Engineer: The target is a bacterial non-canonical purine NTP pyrophosphatase of the RdgB/HAM1 family, and the binder is a nanobody.

Target sequence: MKKLLVATKNQGKLKEISYFLSDLPVKILSLSDIGIDYEFEEKGKTYKENSQSKAIFYAKKSGIAAIADDGGIEITALRGAPGIKSRRWVGEDSTDEKILDHMRKIAVKLPVNKRKAFFRTVISFALPTGKAWSSLGEVEGIIARKPHYKLLKGYPYRSFFYLPKIKKYYHESDLTEGEQKLYNHRYKAIQKLIPIIKREMKIEN

Starting nanobody: QLQLVESGGGLVQAGGSMRLSCAASRNIADIIMGWHRQAPGKQRELVAKIGDRFPKYADSVKGRFTISRDNTKNTVYLQMNSLKVEDTAVYYCAALEVGKGNRYWGQGTQVTVSS

In silico complex, binder last:
């Protein structure tokens, strides 16, 4: 069975990406499964630069085709901040709790008509040869004044992200399968790549 | 290794309900769990799968079947409502071990829906 590396140390990303890829007839591996503990240093200025560089790096290092993800939350009233800095917005040691505390302060200060926000991700697929493909996934919502009552470990920003058209927080415990297909930005990015993955890995379907 | 044991199958009248259970031999917290079925003369097909909380259903069972999991009991369930004769099949519990790519199957439980 052909192997596909999901090149992330973020356990939430690993589980979500693996789930969306689980219908492929491939052996999905993590970085820890292949004994890689080296930290990739992100130096890019865009999600695409970061995810492509990471996917290429780990594909070449491992000899296994690799998937990488880079993304963040973009708050329009803050000129798109934090964007690519989402995980380190409040410092290098940003924990979920520090991010939630920061978001509580921001959420109460945003005017009612200036709460627009996006989650965006670029997912990149790379072969060990260095060839790579990327896809953008995005979802528009608003920053709620108060967070969801149930925290989502590993996804602090989603607790503040509200989807007005369906009157739900962007919280996986609340979304149906149909709503996941319509709104989940990572799902949408991955679905665009599946035909490319099948073609380049020579997976019959 | 991971052993999966299904239970709860049997005979039920059309329009009825039935709940399948699948007990795993070890912790399933990081395992994608699912149900597949195979009717006589047909290929095995996905019925439902679930990661942490993300269920996905076959179109033919949407709105009638519900998959759930209880990681404290290492168990996954399939609640089947509004059963149709076409739901008659052997139902298999399935597990996909994230990261290792290992796939495991139960021995199956028969569900028969009579008109």
């Amino acid at each position: 069975m052909k192997k596909l590396l999901v090149a992330t140390k973020n356990q939430g990303k690993l589980k979500e990406i693996s789930y969306f890829l689980s219908d492929l007839p491939v052996k999905i591996l993590s970085l820890s499964d292949i004994g890689i503990d080296y930290e990739f240093e992100e130096k890019g200025k865009t999600y695409k630069e970061n995810s492509q560089s990471k996917a290429i790096f780990y594909a070449k290092k491992s000899g296994i085709a690799a998937i990488a993800d880079d993304g963040g939350i973009e708050i329009t009233a803050l000129r798109g901040a934090p964007g690519i800095k989402s995980r380190r917005w409040v410092g290098e040691d940003s924990t979920d709790e520090k991010i939630l505390d920061h978001m509580r302060k921001i959420a109460v200060k945003l005017p009612v008509n200036k709460r627009k926000a996006f989650f965006r991700t670029v997912i990149s697929f790379a072969l060990p040869t260095g060839k790579a493909w990327s896809s953008l996934g995005e979802v528009e919502g608003i920053i709620a004044r108060k967070p969801h009552y149930k925290l989502l470990k590993g996804y602090p920003y989603r607790s503040f992200f509200y989807l007005p058209k369906i009157k739900k927080y962007y919280h996986e415990s609340d979304l149906t399968e149909g709503e996941q297909k319509l709104y989940n930005h990572r799902y949408k990015a991955i679905q665009k790549l599946i035909p490319i993955i099948k073609r380049e890995m020579k997976i019959e379907n | 290794q991971l052993q999966l044991v299904e239970s709860g199958g049997g005979l039920v009248q059309a329009g009825g309900s039935m709940r399948l259970s699948c007990a795993a031999s070890r912790n399933i917290a990081d395992i994608i769990m699912g149900w597949h079925r195979q009717a006589p003369g047909k290929q095995r097909e996905l019925v439902a799968k679930i990661g942490d909380r993300f269920p996905k259903y076959a179109d033919s069972v949407k709105g009638r079947f519900t998959i759930s999991r209880d990681n404290t009991k290492n168990t996954v369930y399939l609640q089947m409502n509004s059963l149709k004769v076409e739901d008659t099949a052997v139902y298999y519990c399935a597990a996909l071990e994230v990261g290792k790519g290992n796939r495991y199957w139960g021995q199956g439980t028969q569900v028969t829906v009579s008109s």

Where is the site?

Analyst: It is mostly helical, taking in the target's K15, Y19, S22 and D23, a nearby strand, and the stretch from E172 to K181. Numbering is sequential along each chain, with no antibody scheme. All structures and outcomes here are computed rather than measured, so real binding may differ.

Engineer: What does I32->V in the nanobody's CDR1 do?

Analyst: It is expected to hurt. I32 rests against the target's Y19, and with valine the nanobody cannot be placed reliably. The missing methyl group may be needed to reach the ring. The starting design remains the parent, meaning the best design so far, on which each mutant is built.

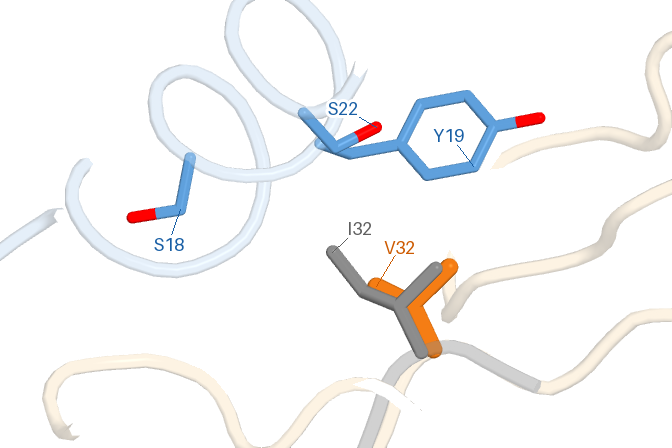
I32->V beside target S18, Y19 and S22, with the old side chain gray, the new one orange and target residues blue. These views use one predicted model apiece and draw its polar contacts as dashes; the text goes by what most predictions agree on, which may be fewer bonds.

Engineer: And P55->I in CDR2?

Analyst: That is a predicted gain, and this mutant becomes the parent. Proline and isoleucine both only graze target Y19 and E177, so their contacts don't explain it. Elsewhere, the binder's K49 loses a backbone hydrogen bond to Y19, and its R53 leaves target S173 and the like-charged K150. Replacing a rigid proline may let the loop settle differently.

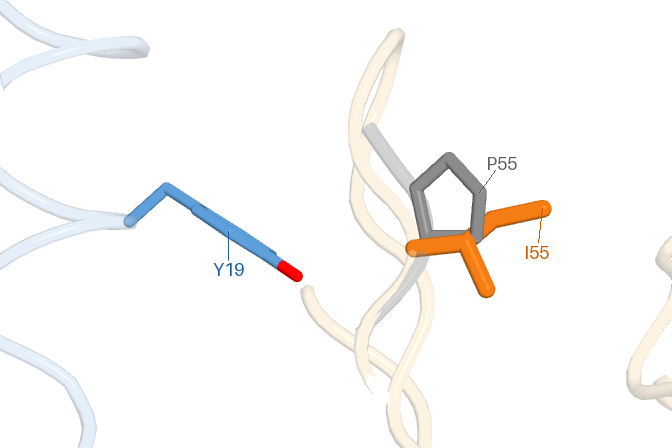
P55->I shown with target Y19.

Engineer: What about R103->W in CDR3?

Analyst: Computed binding goes down sharply. R103 hydrogen-bonds to the target backbone at S22, L24 and V26, while the mutant has no dependable binding mode. Tryptophan's stiff ring probably cannot reproduce arginine's spread of hydrogen-bond donors.

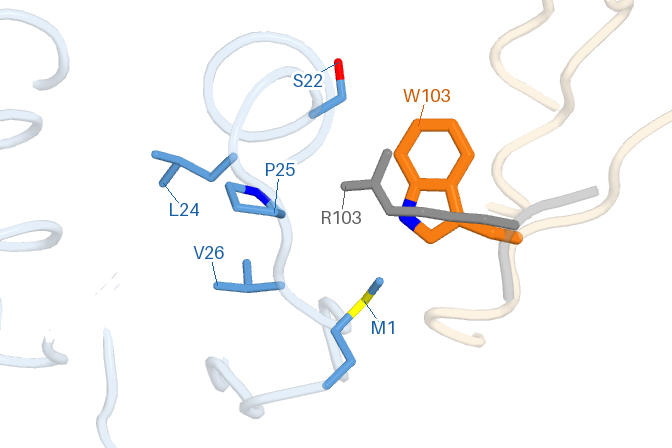
R103->W near target S22, L24 and V26.

Engineer: How does I32->L fare?

Analyst: It brings a large predicted loss. The parent's I32 leans on target Y19, but with leucine the whole arrangement is uncertain. The two side chains are the same size, which suggests that the position of the branch matters.

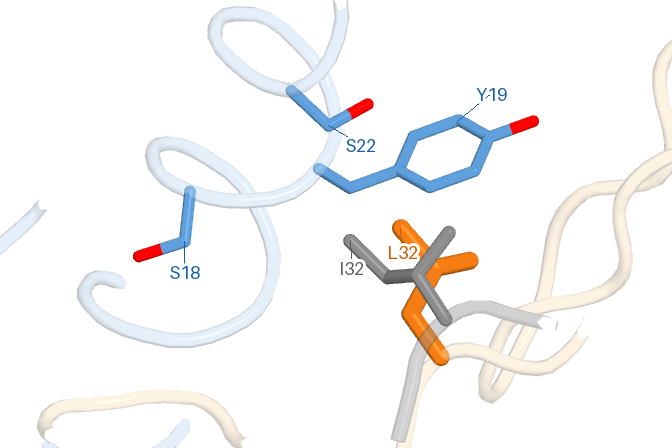
I32->L with target S18, Y19 and S22.

Engineer: What happens with G51->V in CDR2?

Analyst: Predicted affinity falls steeply. G51 hardly reaches target Y19, and the valine mutant yields no trustworthy complex. Valine branches right beside the backbone, which may crowd this spot or strain the loop.

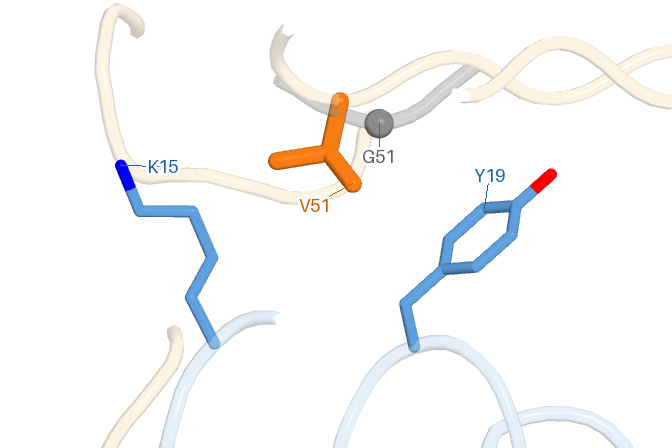
G51->V next to target K15 and Y19.

Engineer: And G99->A in CDR3?

Analyst: It is predicted to be very harmful. The backbone of G99 hydrogen-bonds to that of target S30, and with alanine the docking becomes unclear. So close an approach may leave no room for a side chain, or may require a bend that favors glycine.

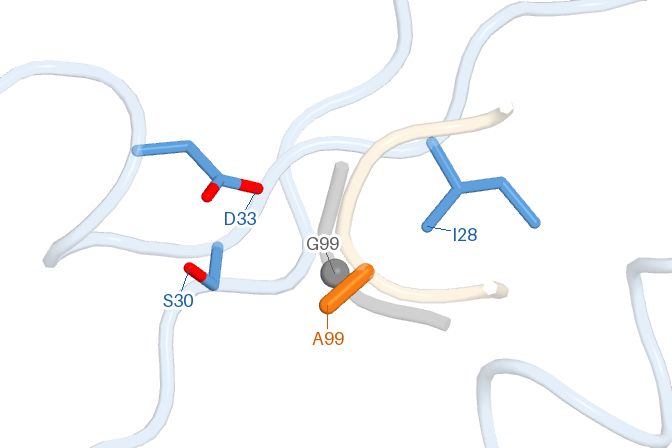
G99->A alongside target I28, S30 and D33.

Engineer: What does R103->Y give?

Analyst: A large predicted loss. Arginine's bonds to the target backbone at S22, L24 and V26 give way to an ill-defined interface. Tyrosine's neutral hydroxyl is probably a poor substitute for a charged group suited to backbone carbonyls.

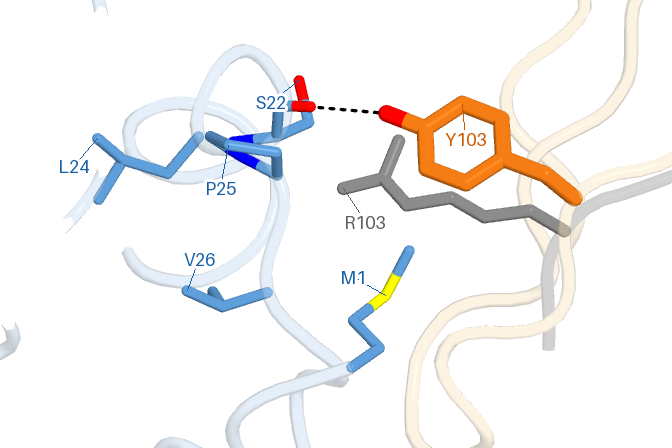
R103->Y with target S22, L24 and V26.

Engineer: Suppose that side chain is removed, with R103->G?

Analyst: That is expected to hurt badly. Glycine has nothing to reach the target backbone that arginine holds, and no convincing complex emerges. This suggests that bulk alone does not explain the aromatic results.

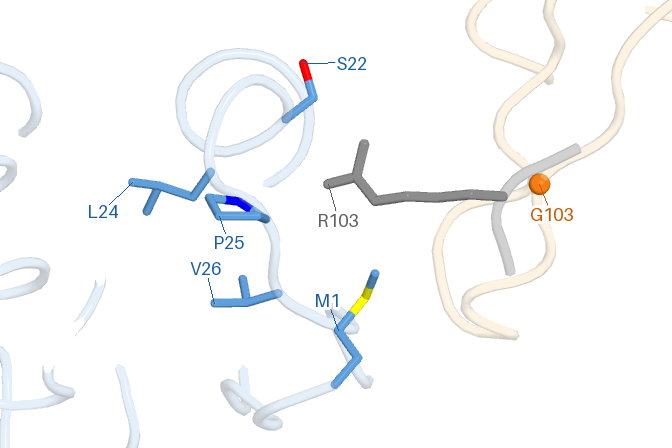
R103->G beside target S22, L24 and V26.

Engineer: How about K49->F in CDR2?

Analyst: Computed binding goes far down. K49 lies against target Y19, hydrogen-bonds to S22 and forms a salt bridge with D23, whereas the mutant's placement is unreliable. Phenylalanine could in principle pack on a tyrosine, but it offers neither polar interaction.

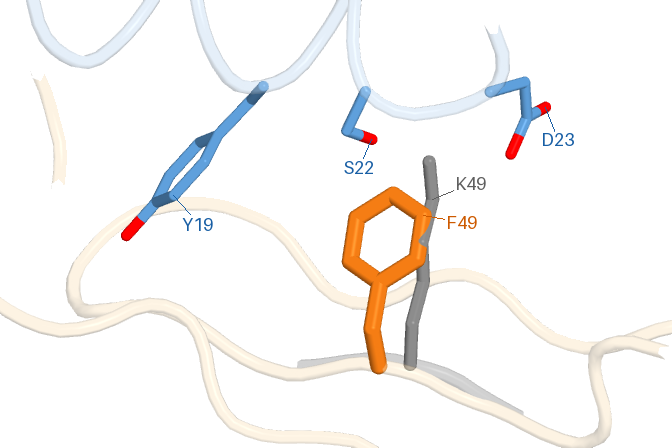
K49->F near target Y19, S22 and D23.

Engineer: And R103->L?

Analyst: Predicted affinity falls a long way. Leucine's side chain cannot donate the hydrogen bonds that arginine gives the target backbone, and the nanobody finds no clear seat. A hydrocarbon chain apparently cannot do this job.

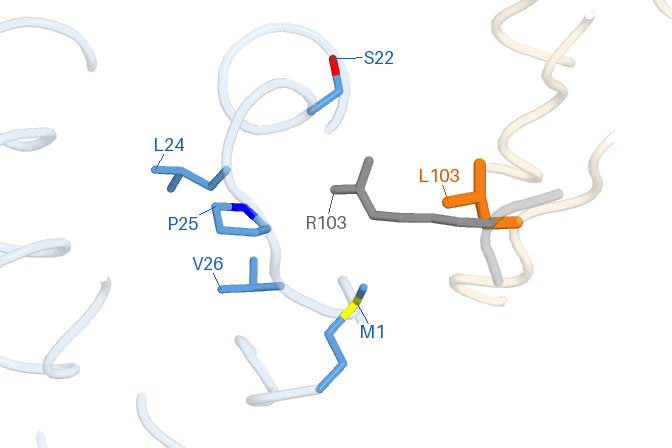
R103->L shown with target S22, L24 and V26.

Engineer: What does K49->V do?

Analyst: It is predicted to be strongly harmful. Lysine engages target Y19, S22 and D23, while short, neutral valine leaves the complex unresolved. As with phenylalanine, losing the charged tip is a plausible cause.

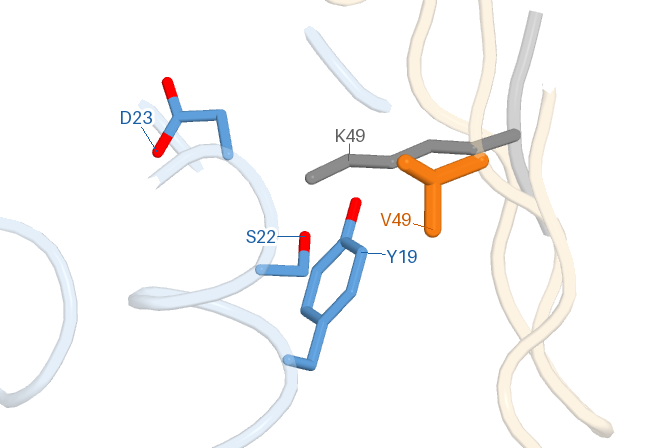
K49->V with target Y19, S22 and D23.

Engineer: What about G99->F?

Analyst: The predicted loss is large. Glycine pairs its backbone with target S30, and no credible fit appears with phenylalanine. Since small alanine also fares badly, this position seems to need glycine's compactness or flexibility.

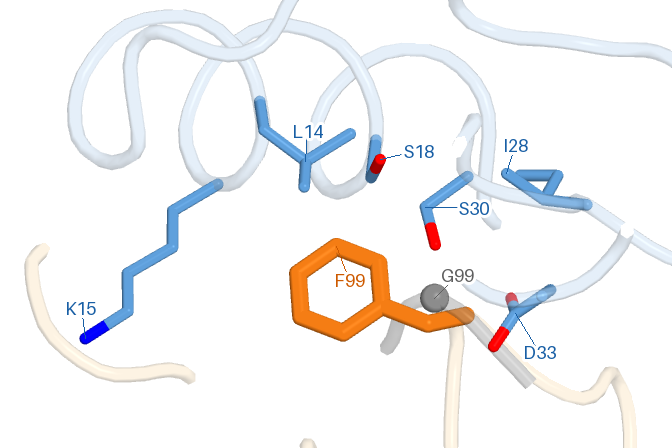
G99->F among target L14, K15, S18, I28, S30 and D33.

Engineer: How does G51->L turn out?

Analyst: Predicted affinity rises greatly, and this mutant, which also carries I55, is the new parent. Where glycine only brushed target Y19, leucine nestles against both Y19 and K15. Leucine branches one carbon farther out than valine, which may let it clear the backbone and reach the ring and lysine's hydrocarbon stem.

Elsewhere, the binder's N102 gains a hydrogen bond to target K27, and its K100 loses a backbone hydrogen bond to target D33. Its R53 again touches target S173, close to K150.

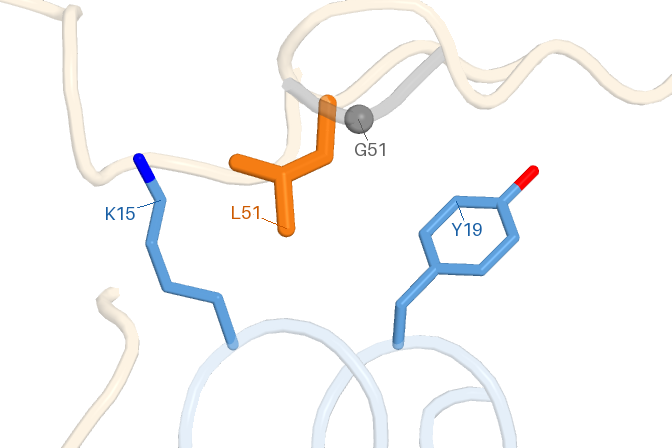
G51->L next to target K15 and Y19.

Engineer: And R53->G in CDR2?

Analyst: It is expected to help, and is carried forward into the parent. Arginine packed against target S173 but held its positive charge near K150, while glycine only skims target E172, S173 and L175. Relief of that repulsion may outweigh the lost packing. The binder's A29 also gains a backbone hydrogen bond to target K15, and its R103 loses the bond to target L24.

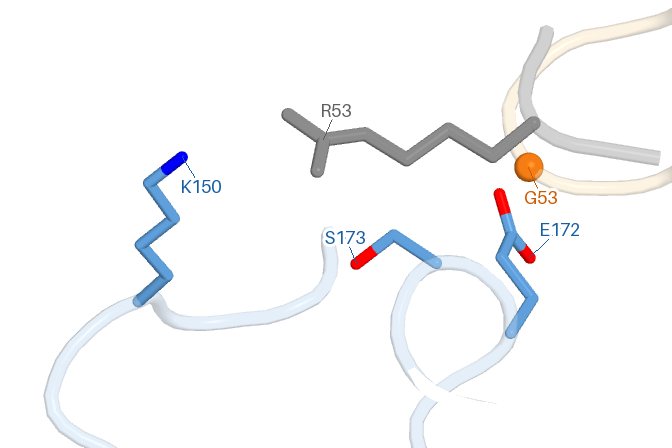
R53->G with target K150, E172 and S173.

Engineer: What does I32->N do?

Analyst: Computed binding goes down heavily. Isoleucine gives target Y19 a nonpolar surface, and with polar asparagine the binding geometry is in doubt. Together with valine and leucine, this points to a need for both isoleucine's shape and its hydrophobicity.

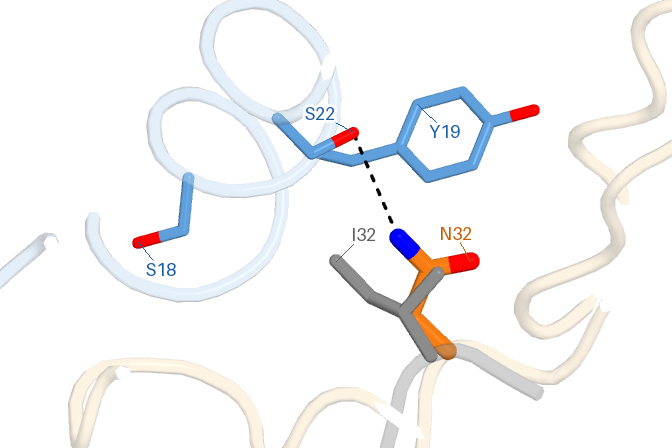
I32->N beside target S18, Y19 and S22.

Engineer: Which design ranks highest overall?

Analyst: The one combining P55->I, G51->L and R53->G. It shows a large predicted gain over the start, and its interface is modelled with confidence.

Final nanobody: QLQLVESGGGLVQAGGSMRLSCAASRNIADIIMGWHRQAPGKQRELVAKILDGFIKYADSVKGRFTISRDNTKNTVYLQMNSLKVEDTAVYYCAALEVGKGNRYWGQGTQVTVSS

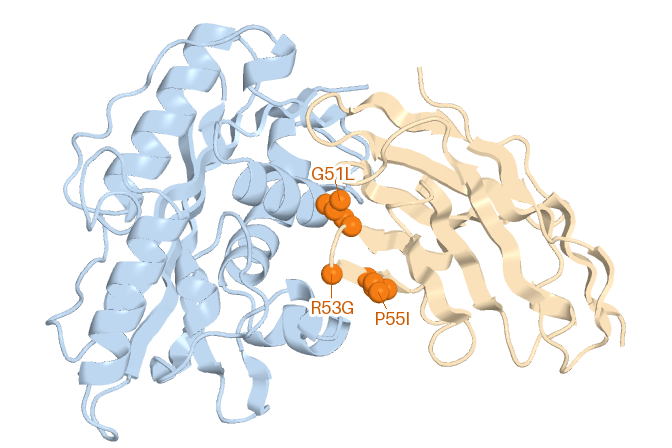
The whole final complex, with the target pale blue, the binder pale orange and side chains that differ from the start as orange spheres.

Engineer: So what does this target want from a binder?

Analyst: The predictions favor nonpolar packing around target Y19, supplied by the binder's I32, L51 and F54. Shape matters, with isoleucine preferred at 32 and leucine at 51. Complementary charges flank that patch: the binder's K49 and K56 pair with target D23, and its D30 and D52 with target K15. Of these, the roles of D30, D52, F54 and K56 rest on modelled contacts alone.

In CDR3, the predictions favor glycine at 99, against the backbone of target S30, and arginine at 103, which still bonds to the backbone of target S22 in the final design. In CDR2 they prefer isoleucine to proline at 55, and glycine at 53 to an arginine near target K150. They argue against valine at 51, a side chain at 99, a smaller, reshaped or polar residue at 32, and neutral replacements for K49 or R103.